The starting design is a 66-residue minibinder that lays its third helix against a DUF2384 domain-containing protein from a Gammaproteobacteria bacterium.

Target: MSANLMQVLGGRQVFGARAHRVDLLAEIERGLPIKAYERVAHTLALSPDEEDRLLQVSLRTRARWKRRSRLDPAVSDRVARLARILALAEEVLEDRSHAVGWLREPSESLGGRRPLEVLATDAGAEKVSNLLYQMEYGLYA

Starting design: SLTEGQRDALRAVRRELDESRPEDALRAAEDLVREYGDSPDSQAIVRQARDIRYAAMVRIRKIEAQ

This is the structural model for those sequences.
């Protein structure tokens, strides 16, 4: 889990040679690198509307990042939420393409919504995590 | 909502998974997605078949890991 989370956030390409020593809790509290945001958004193929809805990042917000290297903590927390779910989906499905596909496809367990759509809140993320856990272990229908 | 025939088809696919035949379940679920995927009125069976497809994928990998 933790190693896959680091890779979802960009691993060595974002955190450098010291990626294996990064304290992700401290990084999220301080602000994740903007490159980590870019990595997650690219991997999930987020549209600008999805970036706004899920991460509260508008095009204006992105334009302001030209002078920065780190996200503020609130955006970092929301990026970490998406990254944790993507990492879990990759672990369960053992395939990045299938993980991204599952996150973007309507699910009957979510009343026809896509898992990605509900990741704007912690409650939605918990529901998505539970679906992945159920799939992994067959514990709840 | 699902027609009676669609419910029967889904029940059969779920039975394959329940009876530890996940590769057969995967194939049958994929067939349902293909058959109904372009029909606006049949998206309920598509969503359920898709859910079964992912569950089957996970089951197959767990069996292969043993």

The binder's Arg47 covers the target loop at Pro106, Ser107, Glu108 and Gly112, forming a salt bridge with Glu108. Further along the binder helix, Asp51 hydrogen-bonds to that loop, Tyr54 rests against the target's Leu93 and Trp102, and Arg61 reaches the target backbone at Leu93 and Glu94. All structures and binding effects here are computed predictions, not measurements. Each trial is compared with the reference, the best design so far.

What does A44K/R47H/R50M do in helix 3? The modelled interface deteriorates. The binder's Lys44 gains a salt bridge to the target's Glu108, but His47 reaches only Pro106, and Met50 touches the target's Glu105 without arginine's salt bridge. The losses may outweigh the gain, though no single substitution can be blamed.

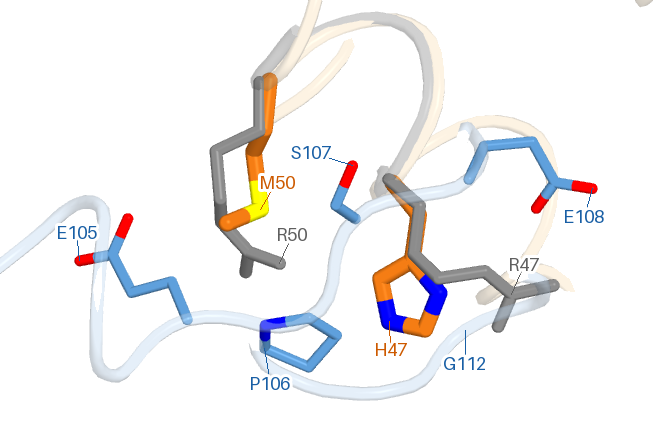
R47H/R50M beside target Glu105, Pro106, Ser107, Glu108 and Gly112, with old side chains gray, new ones orange and target residues blue. Throughout, dashed lines are the polar contacts of just the one model drawn; the text follows the consensus of the predictions, so the two can differ.

What about R47K alone? It is predicted to destabilize the complex severely, and the binder cannot be placed reliably. Lysine keeps the positive charge, so charge alone apparently cannot replace arginine's fit against the target loop.

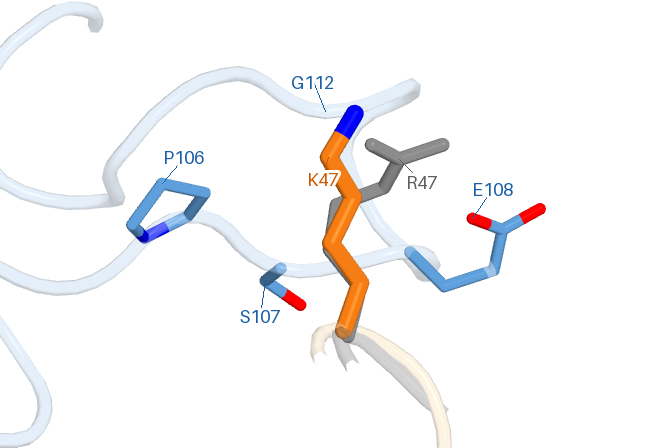
R47K with target Pro106, Ser107, Glu108 and Gly112.

How does R47N compare? The predicted effect is neutral. The binder's Asn47 still touches the target's Pro106 and Glu108, while Asp51 settles against Ser107 and Arg61 loses its bond to the Leu93 backbone. The salt bridge at position 47 seems dispensable.

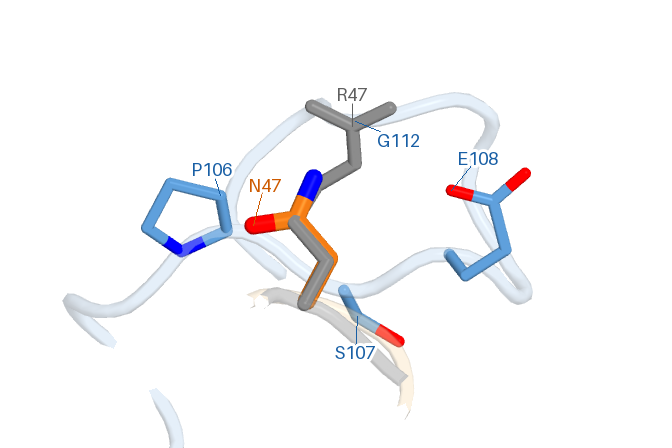
R47N with target Pro106, Ser107, Glu108 and Gly112.

What follows from R14Q/R47Y/Q48G, spanning helices 1 and 3? The modelled interface improves greatly, and this becomes the reference. The binder's Tyr47 covers the same loop residues as arginine, without the charge, while Gly48 gives up glutamine's packing against the target's Glu108. Gln14, replacing an arginine with no steady contact, meets the target's Gly138 and Tyr140 and hydrogen-bonds to the Leu139 backbone.

The pose shifts: the binder's Leu10 and Arg11 reach Tyr140 and its Leu2 reaches Glu108, while Arg50 leaves the target's Glu105 and Asp51 loses its bond to the Glu108 backbone. Engaging the target's C-terminal tail plausibly explains the gain, but credit belongs to the substitutions together.

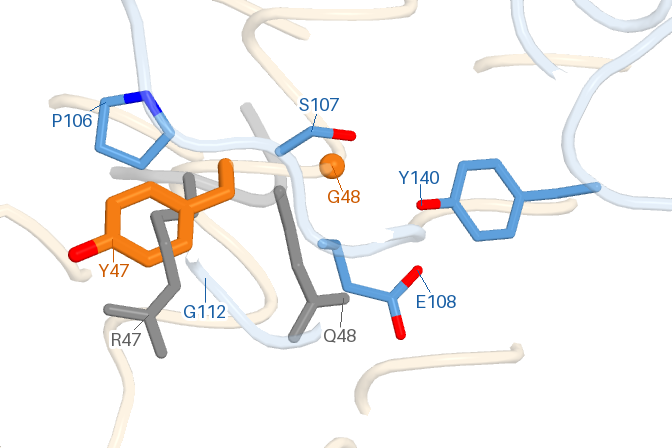
R47Y/Q48G with target Pro106, Ser107, Glu108, Gly112 and Tyr140.

What happens with R11P in helix 1? The variant is a poorer predicted binder. The binder's Arg11 lay against the target's Tyr140 and Ala141, bonding to the latter's backbone, whereas proline makes no lasting contact. Proline may also distort the helix, which would fit the binder's Leu10 and Gln14 losing tail contacts too.

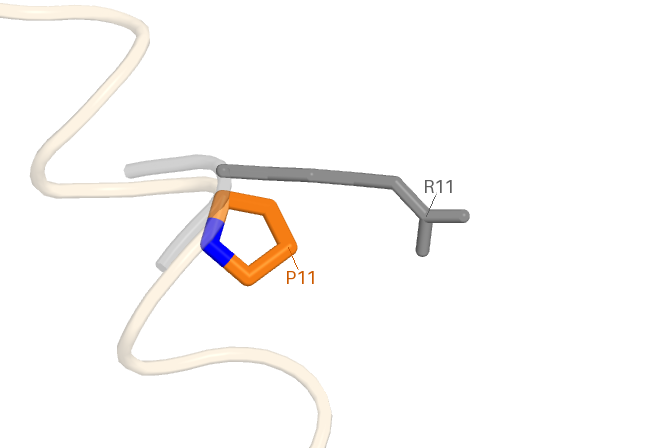
R11P, with the old binder laid onto the new pose and no target residue close enough to draw.

Does V33I, in helix 2, make a difference? The modelled interface is essentially unchanged. Neither side chain makes steady contact with the target, so the extra methylene has little to offer there.

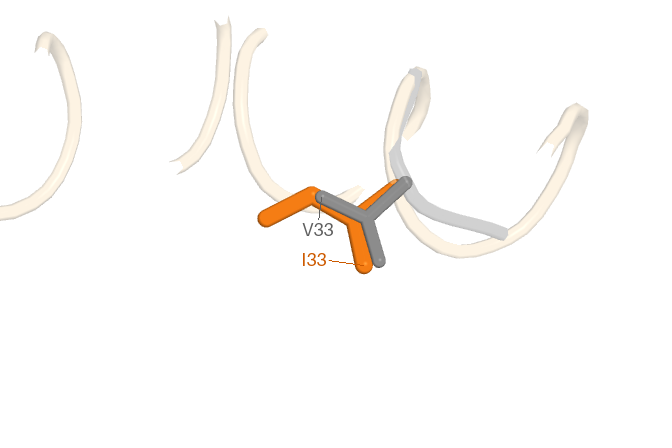
V33I, with no target residue close enough to draw.

How does R7Y fare in helix 1? Predicted binding stays about level. The binder trades Arg7's salt bridge with the target's Glu108 for ring packing against the target's Tyr140, perhaps an even exchange.

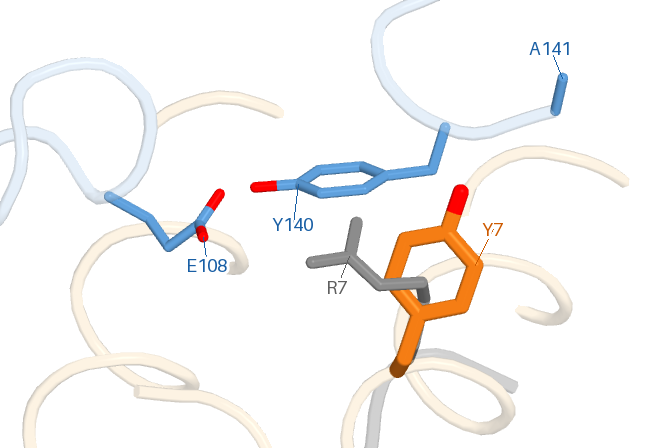
R7Y with target Glu108, Tyr140 and Ala141.

What is the effect of D51I in helix 3? The predicted effect is strongly negative, and no trustworthy arrangement emerges. In the reference, the binder's Asp51 hydrogen-bonds to the target's Trp102 and Ser107. Isoleucine's side chain can bond to neither, suggesting that this site needs a polar partner.

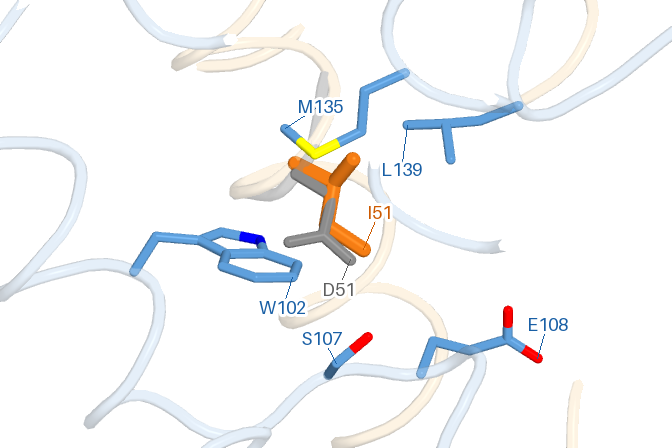
D51I laid onto the earlier design's pose, with target Trp102, Ser107, Glu108, Met135 and Leu139.

Where does A44V/Y47D/K62F lead? The modelled interface deteriorates sharply, leaving the binder's position uncertain. Its Ala44 only grazed the target, but Asp47 would put a negative charge near the target's Glu108, and Phe62 cannot keep Lys62's salt bridge, now made with the target's Glu94. Either could contribute, and the trial does not separate them.

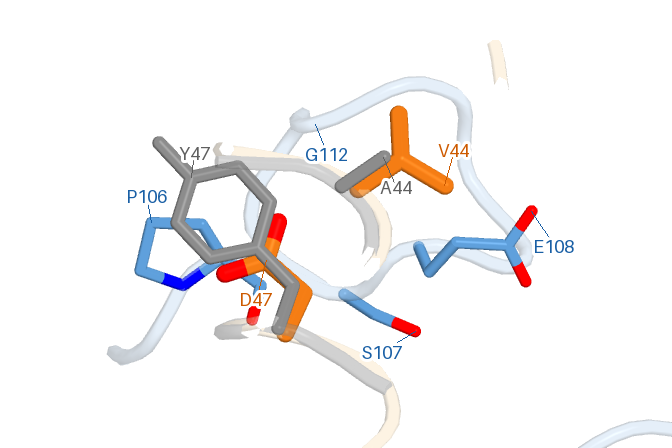
A44V/Y47D laid onto the earlier design's pose, with target Pro106, Ser107, Glu108 and Gly112.

And Y47K on its own? This is a far poorer predicted binder, with no dependable placement on the target. A flexible lysine may cover the target loop less well than tyrosine's ring, but the contacts do not explain why the smaller asparagine was tolerated earlier.

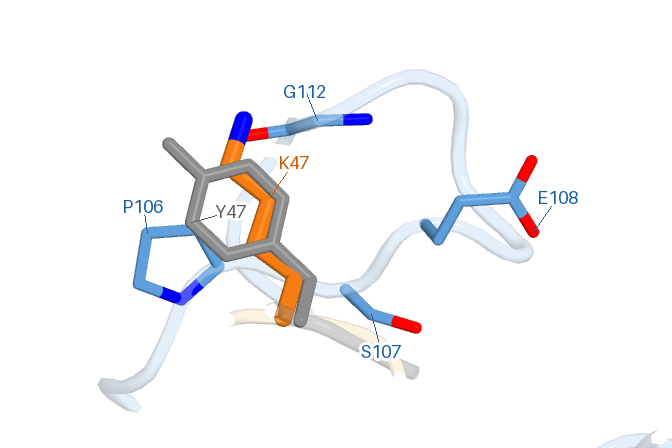
Y47K with target Pro106, Ser107, Glu108 and Gly112.

What does I52D bring to helix 3? It is predicted to destabilize the complex heavily. The binder's Ile52 sat against the target's Tyr140; aspartate lets go, and so do the binder's Leu10 and Arg11. Its Asp51 gains bonds to the target backbone at Glu108 and Ser109, evidently without compensating. A nonpolar residue at 52 probably helps hold the tail.

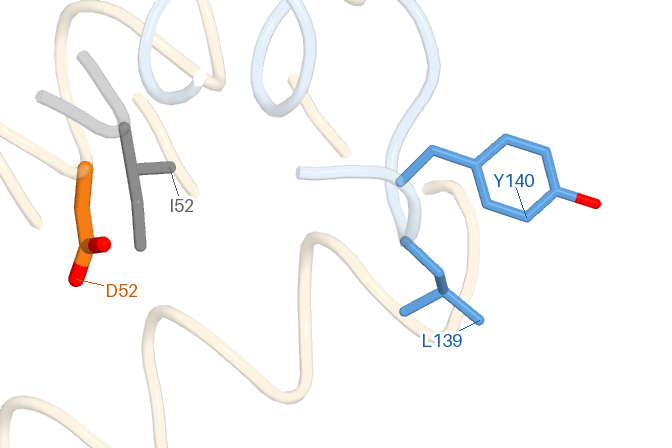
I52D with target Leu139 and Tyr140.

How does helix 1 respond to R7A/L10Y/Q14R? The predicted effect is large and negative. The binder's Ala7 loses the salt bridge to the target's Glu108, Tyr10 misses the Tyr140 contact that leucine made, and Arg14 merely brushes the tail, without glutamine's backbone bond. The binder's Arg11 also releases the tail, though which substitution matters most is unresolved.

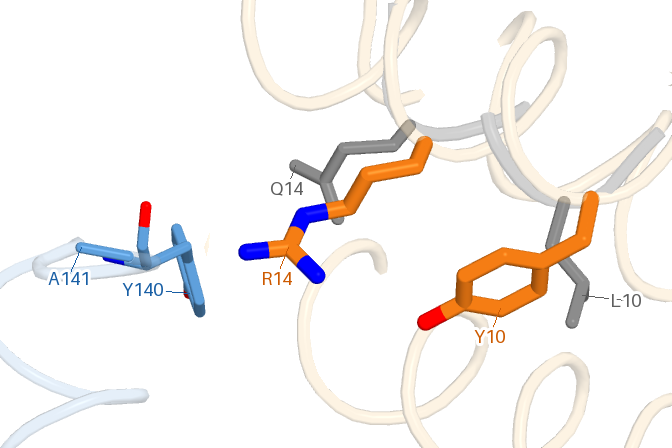
L10Y/Q14R with target Tyr140 and Ala141, the old binder laid onto the new pose.

What comes of I52L, a swap between isomers? The modelled interface improves, and the substitution joins the reference. The binder's Leu52 keeps the contact with the target's Tyr140 and adds Leu139, while Gln14 gains a hydrogen bond to the Tyr140 backbone. Branching further from the backbone seems to let leucine seat the tail more snugly.

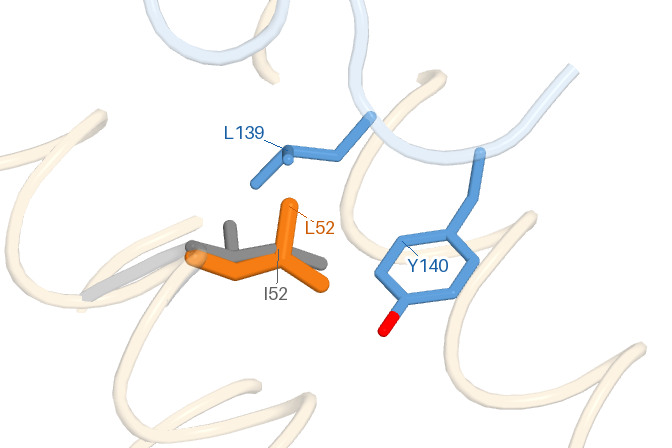
I52L with target Leu139 and Tyr140.

What does M57F change in helix 3? The predicted effect is negligible. Phenylalanine leans on the target's His98 as methionine did. The binder's Arg61 gains a salt bridge to the target's Asp95, while its Lys62 loses the one to Glu94, possibly cancelling out.

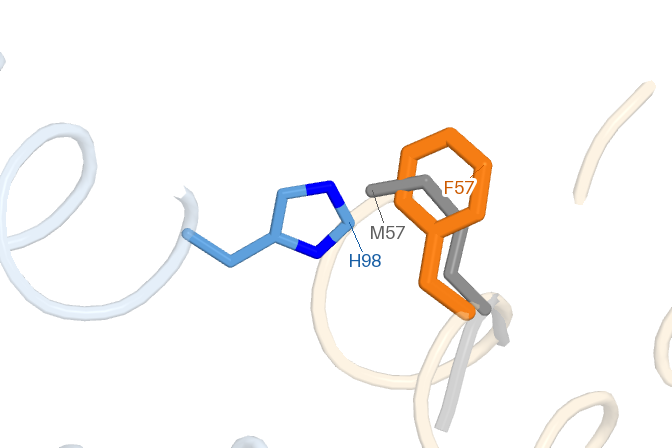
M57F with target His98.

What results from R7W/Q14K/G48F? The combination is predicted to destabilize the complex greatly, and its binding geometry is unresolved. The binder's Trp7 cannot form arginine's salt bridge to the target's Glu108, Lys14 lacks the amide that bonded to the tail, and Phe48 adds bulk where glycine lay close to the target's Glu108 and Tyr140. Crowding is plausible but not isolated.

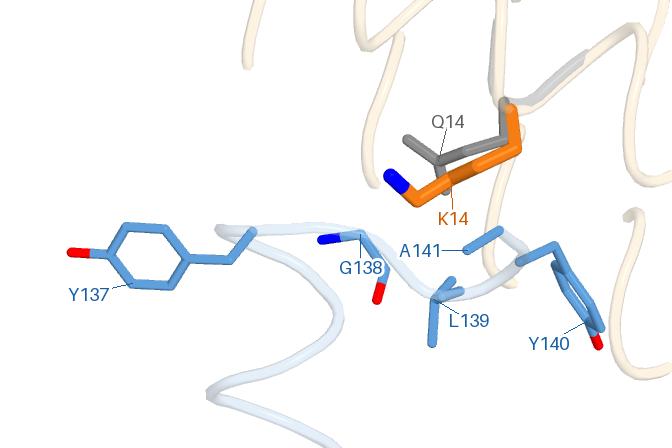
Q14K laid onto the earlier design's pose, with target Tyr137, Gly138, Leu139, Tyr140 and Ala141.

What about M57D? It yields a better predicted binder and becomes the reference. The binder's Asp57 hydrogen-bonds to the target's His98, where methionine only rested against it. The binder's Val58 also reaches the target's Glu94, and its Arg59 bonds to the backbone of Met135 and Glu136. Since phenylalanine changed little, this histidine appears to favor a polar partner over more nonpolar bulk.

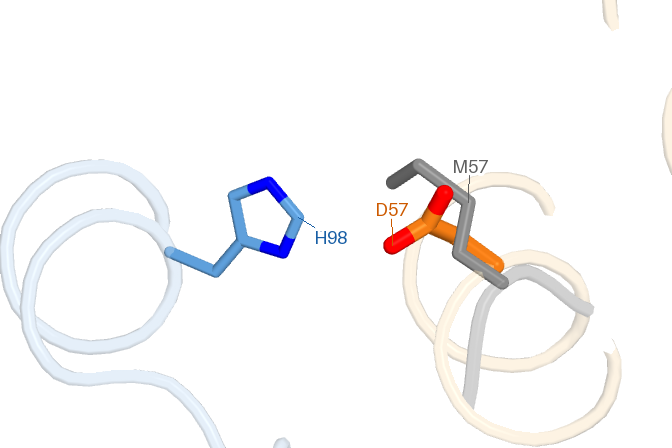
M57D with target His98.

The best design overall carries R14Q/R47Y/Q48G/I52L/M57D. It is a far better predicted binder than the start, with a confidently modelled interface.

Final design: SLTEGQRDALRAVQRELDESRPEDALRAAEDLVREYGDSPDSQAIVYGARDLRYAADVRIRKIEAQ

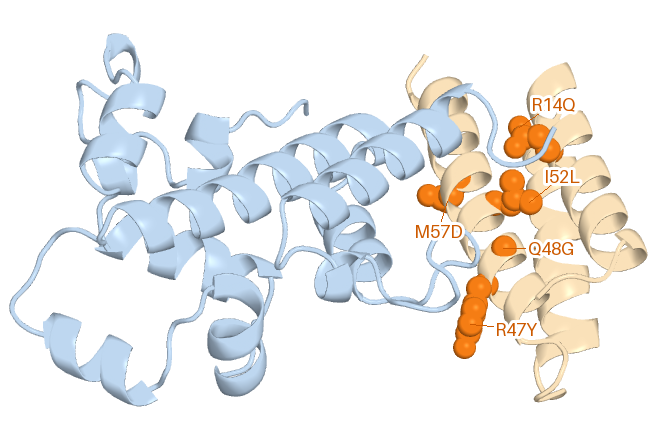
The final complex, with the target pale blue, the binder pale orange and side chains that differ from the start as orange spheres.

What, then, does this target want? The predictions favor holding its tail around Leu139 and Tyr140 with the binder's nonpolar Leu52 and Leu10, while Gln14 and Arg11 hydrogen-bond to the tail's backbone. They favor broad coverage of the target loop around Pro106, here by Tyr47 beside a small Gly48, although those two and Gln14 were introduced only together. Polar partners suit the target's Trp102 and Ser107, served by Asp51, and its His98, served by Asp57. The binder's Tyr54, Val58, Arg59, Arg61 and Lys62 complete the modelled interface, though none was varied alone.

On the binder, the predictions argue against lysine at 47, isoleucine at 51, aspartate at 52 and proline at 11, and they urge caution with combinations that disturb the hold on the target's tail.